Side-chain edits in a nanobody designed against a lipocalin-like protein

The target is a lipocalin-like domain-containing protein from Pseudomonadota. Its site spans several strands and adjoining loops, where hydrophobic side chains lie among polar and charged ones.

Target sequence: MGDLAVQASDLIGEWKLDDFIVHRENGEAFHWPGEQSGTLIYTASGYVSVAQNRQPLANPSPEDAQRVSNFYTGRWRLGEEAGVVYHTALQSNVPAVIGQTMRREVEKLPDGRLKLSGQGLKESVTLIWSRLG

Starting nanobody (VHH) sequence: EVQLVESGGGLVQPGRSLTLSCAASGSTFSFRFQGWYRQAPGKQRELVAAIYGYDILYADSVKGRFTISRDNAKNSIYLQMNSLRPEDTALYYCARASVSNPGKFYWGQGTQVTVSS

Computed backbone of the complex, before any changes:
């Protein structure tokens, strides 16, 4: 079987967010319950741009509206590990993460979409991205 | 005003463990970023571990040895520090960044950790 490793050419381009899935420790999974939108851009020169909005839950406070946005740009590189990409933030709507490196597990799906996953404290998150253009 | 109070620091021998705690009090804010920083003598303050939404961040020097955790009911975060080394000696600060004002960063006063034989 050929190596399933993701190569840089598999990532380069523009991507639209299709799905945001939260996986809880107990095995339960749910889709974020509002509309999702997002654009992910990887450039050949090594820049990444992430812009995401999630609709707030019912009866949102002003703080809930801000909580549902995630915007950063930075540098990307493939990890030495198979199926891993690292994003290092250079600009962010959360200034505390500037200079920090986030780890994503990345997988090509059979239909050509990307699956990017992050691991939080007690939950993991899977984002499904389709190529634009 | 949010107040952050760290505890759990002390003097320990290399190879031992400590657990740091940070309790928040005062007005209730949602925090998008919360975690632990440290500053050793003669060095700049550096991130040790943080919870950033659905991401957990660790400094490379502590990966596999330190674990951050959170107890929402007690409005507290913790740092479990295992296999401590002399280079972990530092003043450890709890920090949290507000959701509504992302440039607003709340700091505790710090708790000293000293690792020495």
């Amino acid at each position: 079987m050929g190596d399933l490793a993701v190569q840089a050419s598999d990532l380069i381009g523009e991507w639209k967010l299709d799905d945001f899935i939260v996986h809880r420790e107990n095995g339960e999974a749910f889709h974020w319950p509002g509309e999702q939108s997002g654009t992910l851009i990887y450039t050949a020169s090594g820049y990444v741009s992430v812009a995401q909005n999630r609709q707030p839950l019912a009866n949102p406070s002003p703080e809930d509206a801000q909580r549902v946005s995630n915007f950063y740009t930075g540098r990307w590189r493939l990890g030495e590990e198979a199926g891993v990409v690292y994003h290092t933030a250079l600009q962010s709507n959360v200034p505390a993460v500037i200079g920090q490196t986030m780890r994503r597990e990345v997988e090509k799906l059979p239909d050509g979409r990307l699956k990017l996953s992050g691991q939080g404290l007690k939950e993991s998150v899977t984002l499904i991205w389709s190529r634009l253009g | 005003e949010v107040q952050l109070v760290e505890s759990g620091g002390g003097l320990v021998q290399p190879g031992r463990s400590l657990t740091l705690s940070c309790a928040a009090s005062g007005s209730t804010f949602s925090f998008r970023f919360q975690g632990w920083y440290r500053q050793a003598p003669g060095k700049q303050r550096e991130l040790v571990a943080a919870i950033y939404g659905y991401d957990i961040l660790y400094a490379d020097s502590v990966k596999g040895r330190f674990t951050i955790s959170r107890d929402n009911a007690k409005n507290s975060i913790y740092l479990q520090m295992n296999s401590l080394r002399p280079e972990d000696t530092a003043l450890y600060y709890c920090a949290r960044a507000s959701v509504s004002n992302p440039g607003k960063f709340y700091w505790g006063q710090g708790t000293q950790v000293t690792v020495s034989s």

All structures and binding outcomes described here are computational estimates, and none has been measured. Residues are numbered sequentially along each chain, not by an antibody scheme. Each mutant is made from, and compared with, the best design so far, called the incumbent.

Introduced into the binder's CDR2, Tyr52Pro gives a predicted affinity that is severely compromised. Tyr52 hydrogen-bonds to target Asn70 and rests against Val94, Val97 and Met102, whereas the mutant cannot be placed reliably on the target. Proline probably leaves this hydrophobic patch uncovered and may also distort the loop.

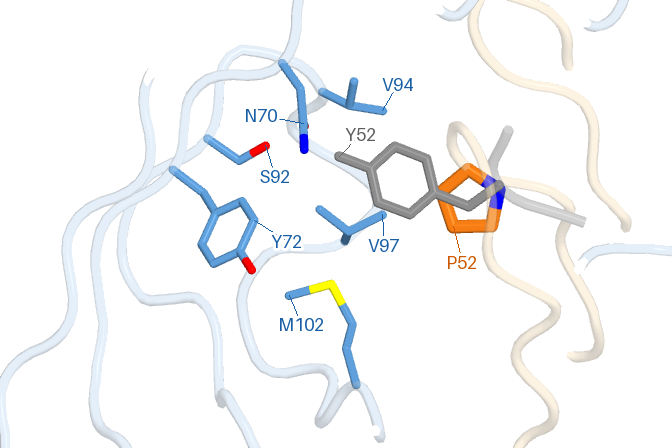
Tyr52Pro, with the old side chain in gray, the new one in orange and target residues, including Asn70, Val94, Val97 and Met102, in blue. Here and below, any dashes link polar atoms that lie close in one sampled model; the discussion ignores those that don't recur across predictions.

Against the incumbent, Tyr52Ile with Tyr54Phe is predicted to leave the nanobody a far poorer binder. The pair alters both the ring at position 52 and its CDR2 neighbor, which lies against target Phe20, Glu123 and Val125 and shares a backbone hydrogen bond with Gly120. No dependable binding mode emerges, and this mutant alone cannot separate the two effects.

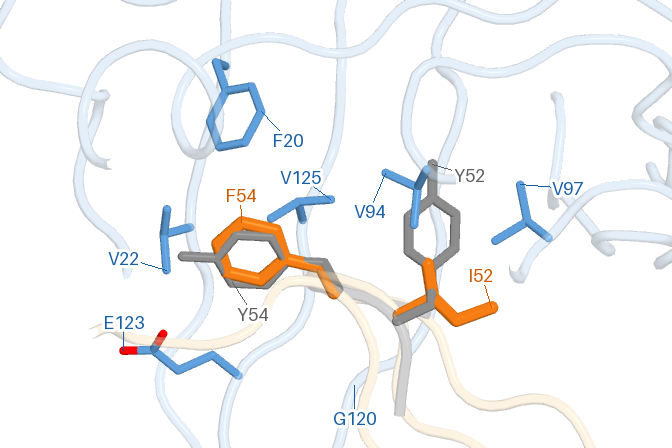
Tyr52Ile and Tyr54Phe near target Phe20, Val94, Val97, Gly120 and Val125.

A mutant carrying Ser30Glu in CDR1 and Asp55Tyr in CDR2 is expected to bind much more weakly than the incumbent. Ser30 only grazes target Glu63, but Asp55 forms a salt bridge with target Arg104. The mutant's orientation is uncertain; loss of the charge pair, repulsion from Glu63, or both could be responsible.

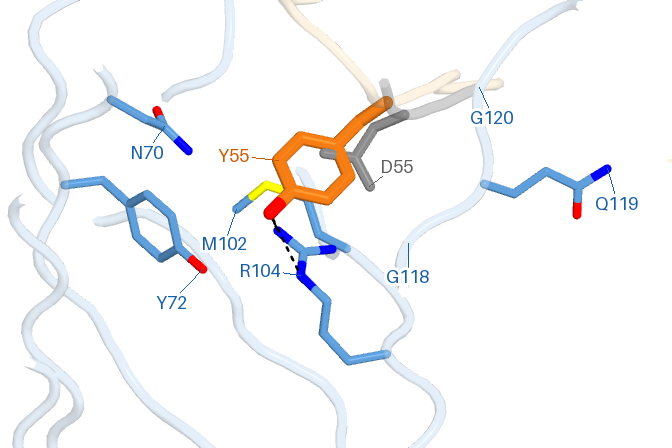
Asp55Tyr beside target Met102, Arg104 and Gln119.

On its own, Asp55Ser sharply lowers the computed affinity. Serine is polar, but it is neutral and too short to reproduce the aspartate's link to target Arg104, and no reliable complex results. That even a small replacement is so costly suggests that the carboxylate itself matters.

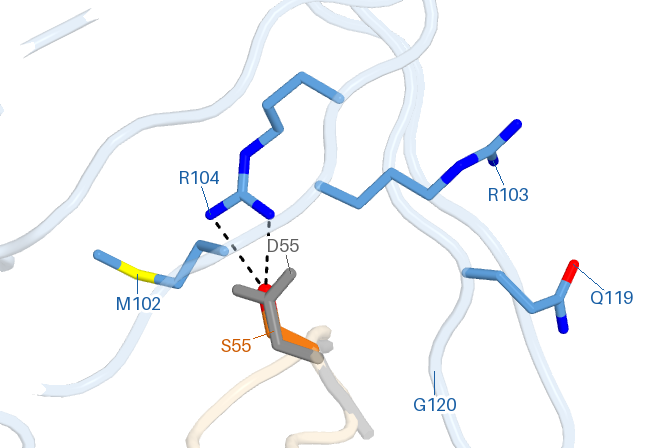
Asp55Ser beside target Met102, Arg103 and Arg104.

Relative to the incumbent, Arg32Trp in CDR1 is predicted to make a much poorer binder. Arg32 hydrogen-bonds to target Asn70 and the Ser69 backbone while leaning on Val94. The mutant has no well-defined placement, perhaps because a broad, rigid indole fits badly where a flexible side chain could thread through.

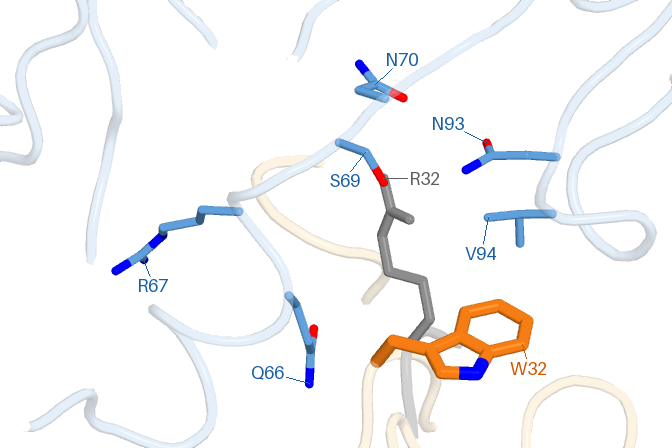
Arg32Trp among target Gln66, Ser69, Asn70 and Val94.

With Phe33Arg in CDR1, the nanobody is modelled as binding far more weakly than the incumbent. Phe33 covers target Ala96 and Val97, nonpolar loop residues that offer little to compensate a buried charge. This mismatch is a likely cause, although the mutant complex is too uncertain to show it.

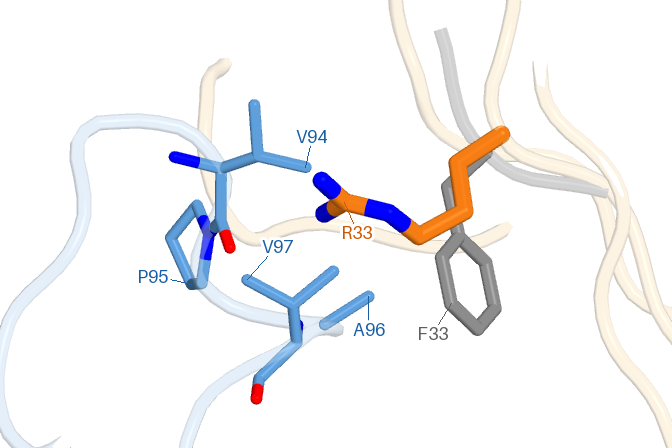
Phe33Arg, laid onto the earlier design's pose, near target Pro95, Ala96 and Val97.

Introduced alone, Tyr52Ile gives a greatly reduced predicted affinity, again without a trustworthy binding mode. Isoleucine is hydrophobic, yet it presumably cannot span target Val94, Val97 and Met102 as the ring does, and it has no hydroxyl for Asn70. This edit would suffice to explain the earlier result with Tyr54Phe. The starting design remains the incumbent.

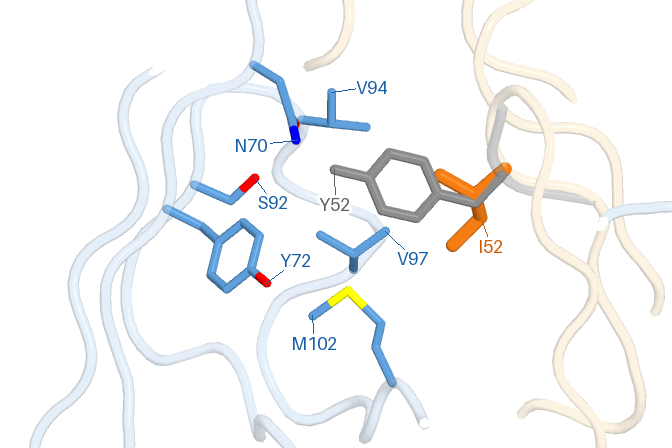
Tyr52Ile, laid onto the earlier design's pose, near target Asn70, Val94, Val97 and Met102.

Against the incumbent, Ile56Leu in CDR2 is predicted to yield a better binder. Both isomers sit against target Gly120 and Leu121, but Leu56 adds a backbone-to-backbone hydrogen bond with Gln119. Moving the side-chain branch away from the main chain may let the loop settle closer to the target strand. Leu56 is carried forward.

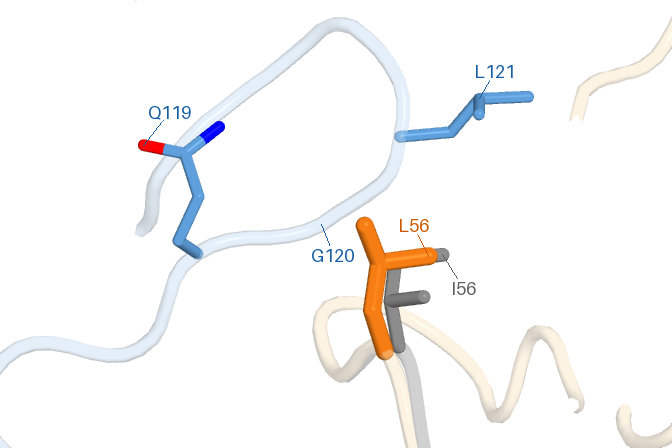
Ile56Leu alongside target Gln119, Gly120 and Leu121.

The Tyr54Phe mutant is expected to bind more strongly than the new incumbent. The ring keeps its contacts with target Phe20, Val22, Glu123 and Val125, and its backbone now bonds to Gln119 as well as Gly120. This largely nonpolar niche may favor a ring with no hydroxyl to desolvate. Elsewhere, binder Val99 and Pro102 reach target Arg67 and Val94, respectively, while binder Arg32 loses its bond to Asn70. Phe54 is retained.

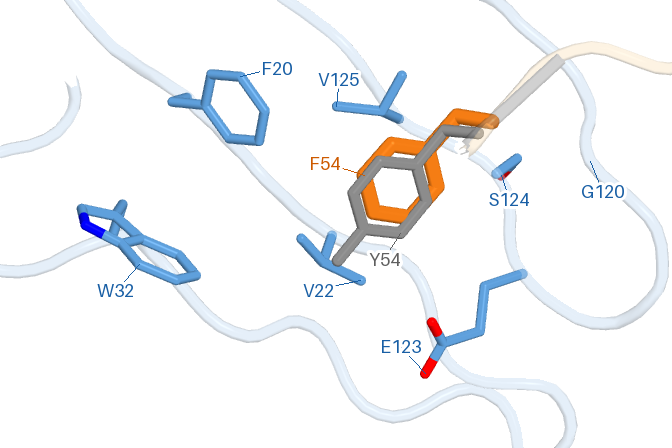
Tyr54Phe among target Phe20, Val22, Gly120, Glu123 and Val125.

Placed in CDR3, Phe105Leu improves the computed affinity. Leucine meets target Ala96 just as phenylalanine does, so a ring appears unnecessary here. Binder Ser30 also gains a hydrogen bond to target Arg67, but the contact at the edited position does not itself explain the improvement. Leu105 joins the incumbent.

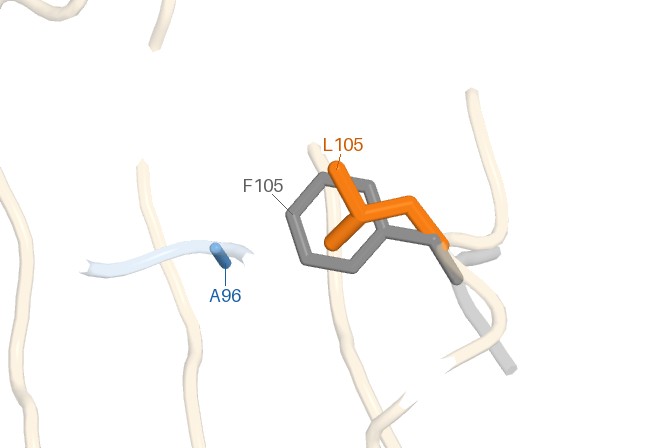
Phe105Leu next to target Ala96.

Compared with the incumbent, Ser30Gly with Asp55Ile is predicted to make a poorer binder. Gly30 gives up the hydrogen bond to target Arg67, and Ile55 still touches target Met102 and Arg104 but cannot form the salt bridge. A new salt bridge between binder Arg70 and target Glu63 apparently does not compensate. Either edit may contribute, and neither is kept.

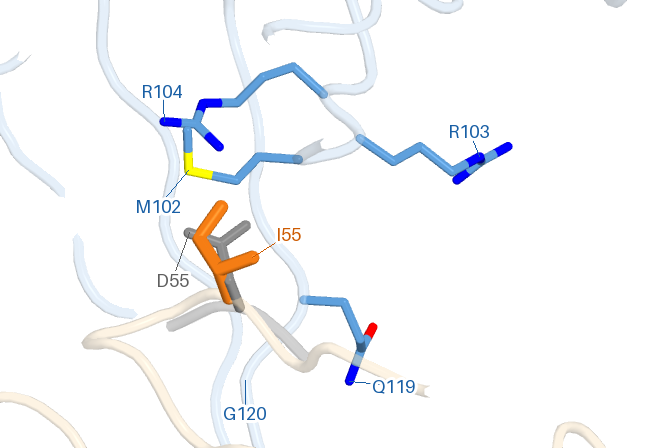
Asp55Ile beside target Met102, Arg103 and Arg104.

Carrying Arg32Ile in CDR1 and Pro102Tyr in CDR3, the nanobody is modelled as binding more strongly than the incumbent. Ile32 trades arginine's hydrogen bonds to the target backbone at Gln66 and Ser69 for packing against Gln66, and stays on Val94. Tyr102 only skims target Asn93 and Pro95, whereas proline lay against Gln66 and Val94. Elsewhere, binder Phe54 leaves target Phe20 and gains Arg67 and Gly118, and binder Ser30 and Tyr52 lose their hydrogen bonds to the target. Compact isoleucine may fit where tryptophan did not, but neither edit is tested alone. Both are carried forward.

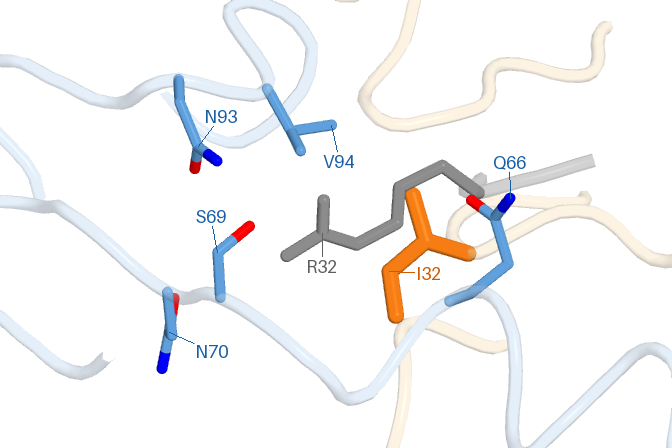
Arg32Ile among target Gln66, Ser69, Asn70 and Val94.

Introduced together into CDR3, Val99Leu and Tyr102Gly leave the predicted affinity roughly conserved. Leu99 keeps the backbone hydrogen bond to target Gln66 and adds packing there, while Gly102 is as peripheral as the tyrosine. Binder Tyr52 and Ser98 gain hydrogen bonds to target Asn70 and Gln66, respectively, without evident benefit. The ring at position 102 seems dispensable, and the incumbent stands.

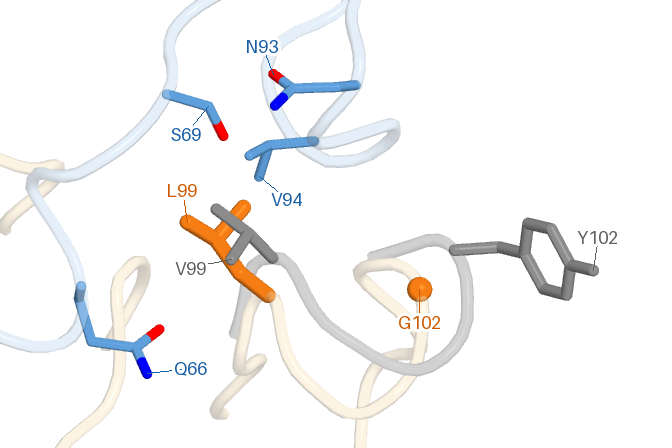
Val99Leu and Tyr102Gly near target Gln66, Asn93 and Val94.

Against the incumbent, Phe33Tyr in CDR1 with Ser98Phe in CDR3 is predicted to give a poorer binder. Tyr33 still covers target Ala96 and Val97, and Phe98 finds no lasting partner where serine brushed target Gln66. A hydroxyl near nonpolar surface or extra bulk in CDR3 could be the cost, but the contacts do not settle the matter. The pair is dropped.

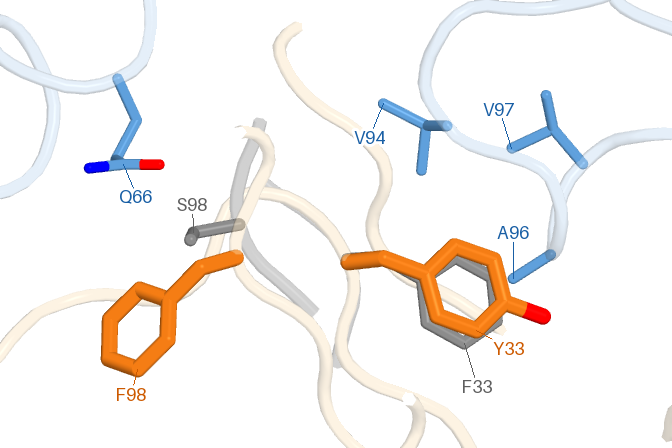
Phe33Tyr and Ser98Phe near target Gln66, Ala96 and Val97.

The mutant combining Asp55Tyr with Gly103Tyr in CDR3 is expected to bind far more weakly than the incumbent. Tyr55 lies against target Arg104, Gly118 and Val125, but forfeits the salt bridge, a hydrogen bond to the Arg103 backbone and contact with Met102. Tyr103 settles on target Pro95, and binder Phe54 shifts its backbone bond from Gln119 to Gly120. Added packing seems a poor substitute for the charge pair, although losing the flexible glycine may also matter. Neither edit is retained.

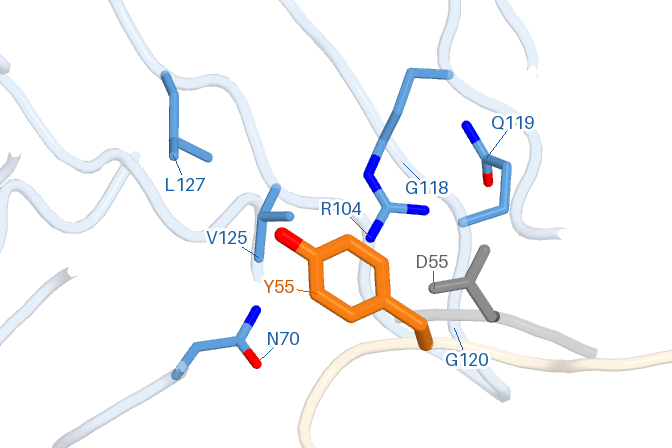
Asp55Tyr among target Arg104, Gly118, Gln119 and Val125.

Introduced into CDR1, Phe31Asn compromises the computed affinity. Both residues make only glancing contact with target Gln66, so the effect is probably indirect. Binder Ser30 and Phe54 lose contact with target Pro62 and Gly118, respectively, and binder Val99 loses its backbone bond to Gln66, suggesting that Phe31 helps hold the loops in shape. Phe31 stays.

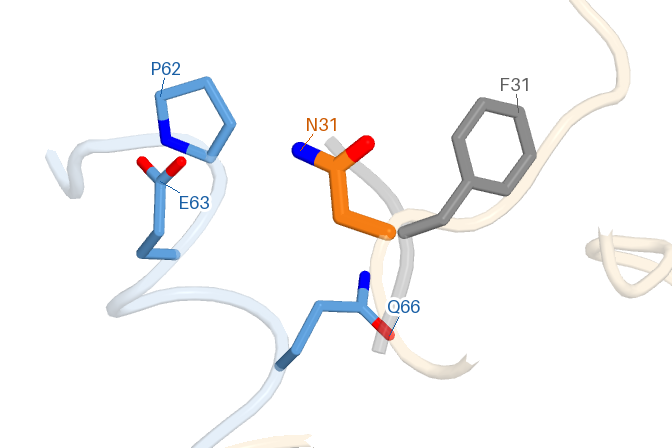
Phe31Asn near target Pro62, Glu63 and Gln66.

The best design overall carries Arg32Ile, Tyr54Phe, Ile56Leu, Pro102Tyr and Phe105Leu. Its interface is modelled with confidence, and it is predicted to bind far better than the starting nanobody.

Final sequence: EVQLVESGGGLVQPGRSLTLSCAASGSTFSFIFQGWYRQAPGKQRELVAAIYGFDLLYADSVKGRFTISRDNAKNSIYLQMNSLRPEDTALYYCARASVSNYGKLYWGQGTQVTVSS

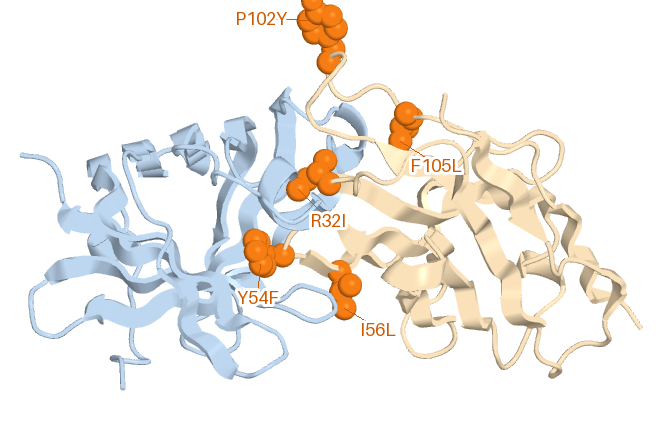
The final complex, with the target in pale blue, the binder in pale orange and side chains that differ from the start as orange spheres.

The predictions favor an interface centered on the binder's CDR2. Position 52 prefers tyrosine across target Val94, Val97 and Met102, probably for its ring, since the best design lacks the Asn70 hydrogen bond. Position 54 prefers phenylalanine near target Val22 and Val125, position 55 aspartate opposite Arg104, and position 56 leucine against Gly120 and Leu121. Around this core, the favored binder covers the target loop from Val94 to Val97 with nonpolar Ile32, Phe33 and Leu105, though support for Ile32 comes only from a paired edit. It also keeps Phe31, despite that residue's scant direct contact, while position 102 appears tolerant.

The predictions disfavor proline or isoleucine at binder position 52, tryptophan at 32, arginine at 33 and asparagine at 31. Every mutant that removes the negative charge at 55 also fares worse, even when the replacement packs against the target.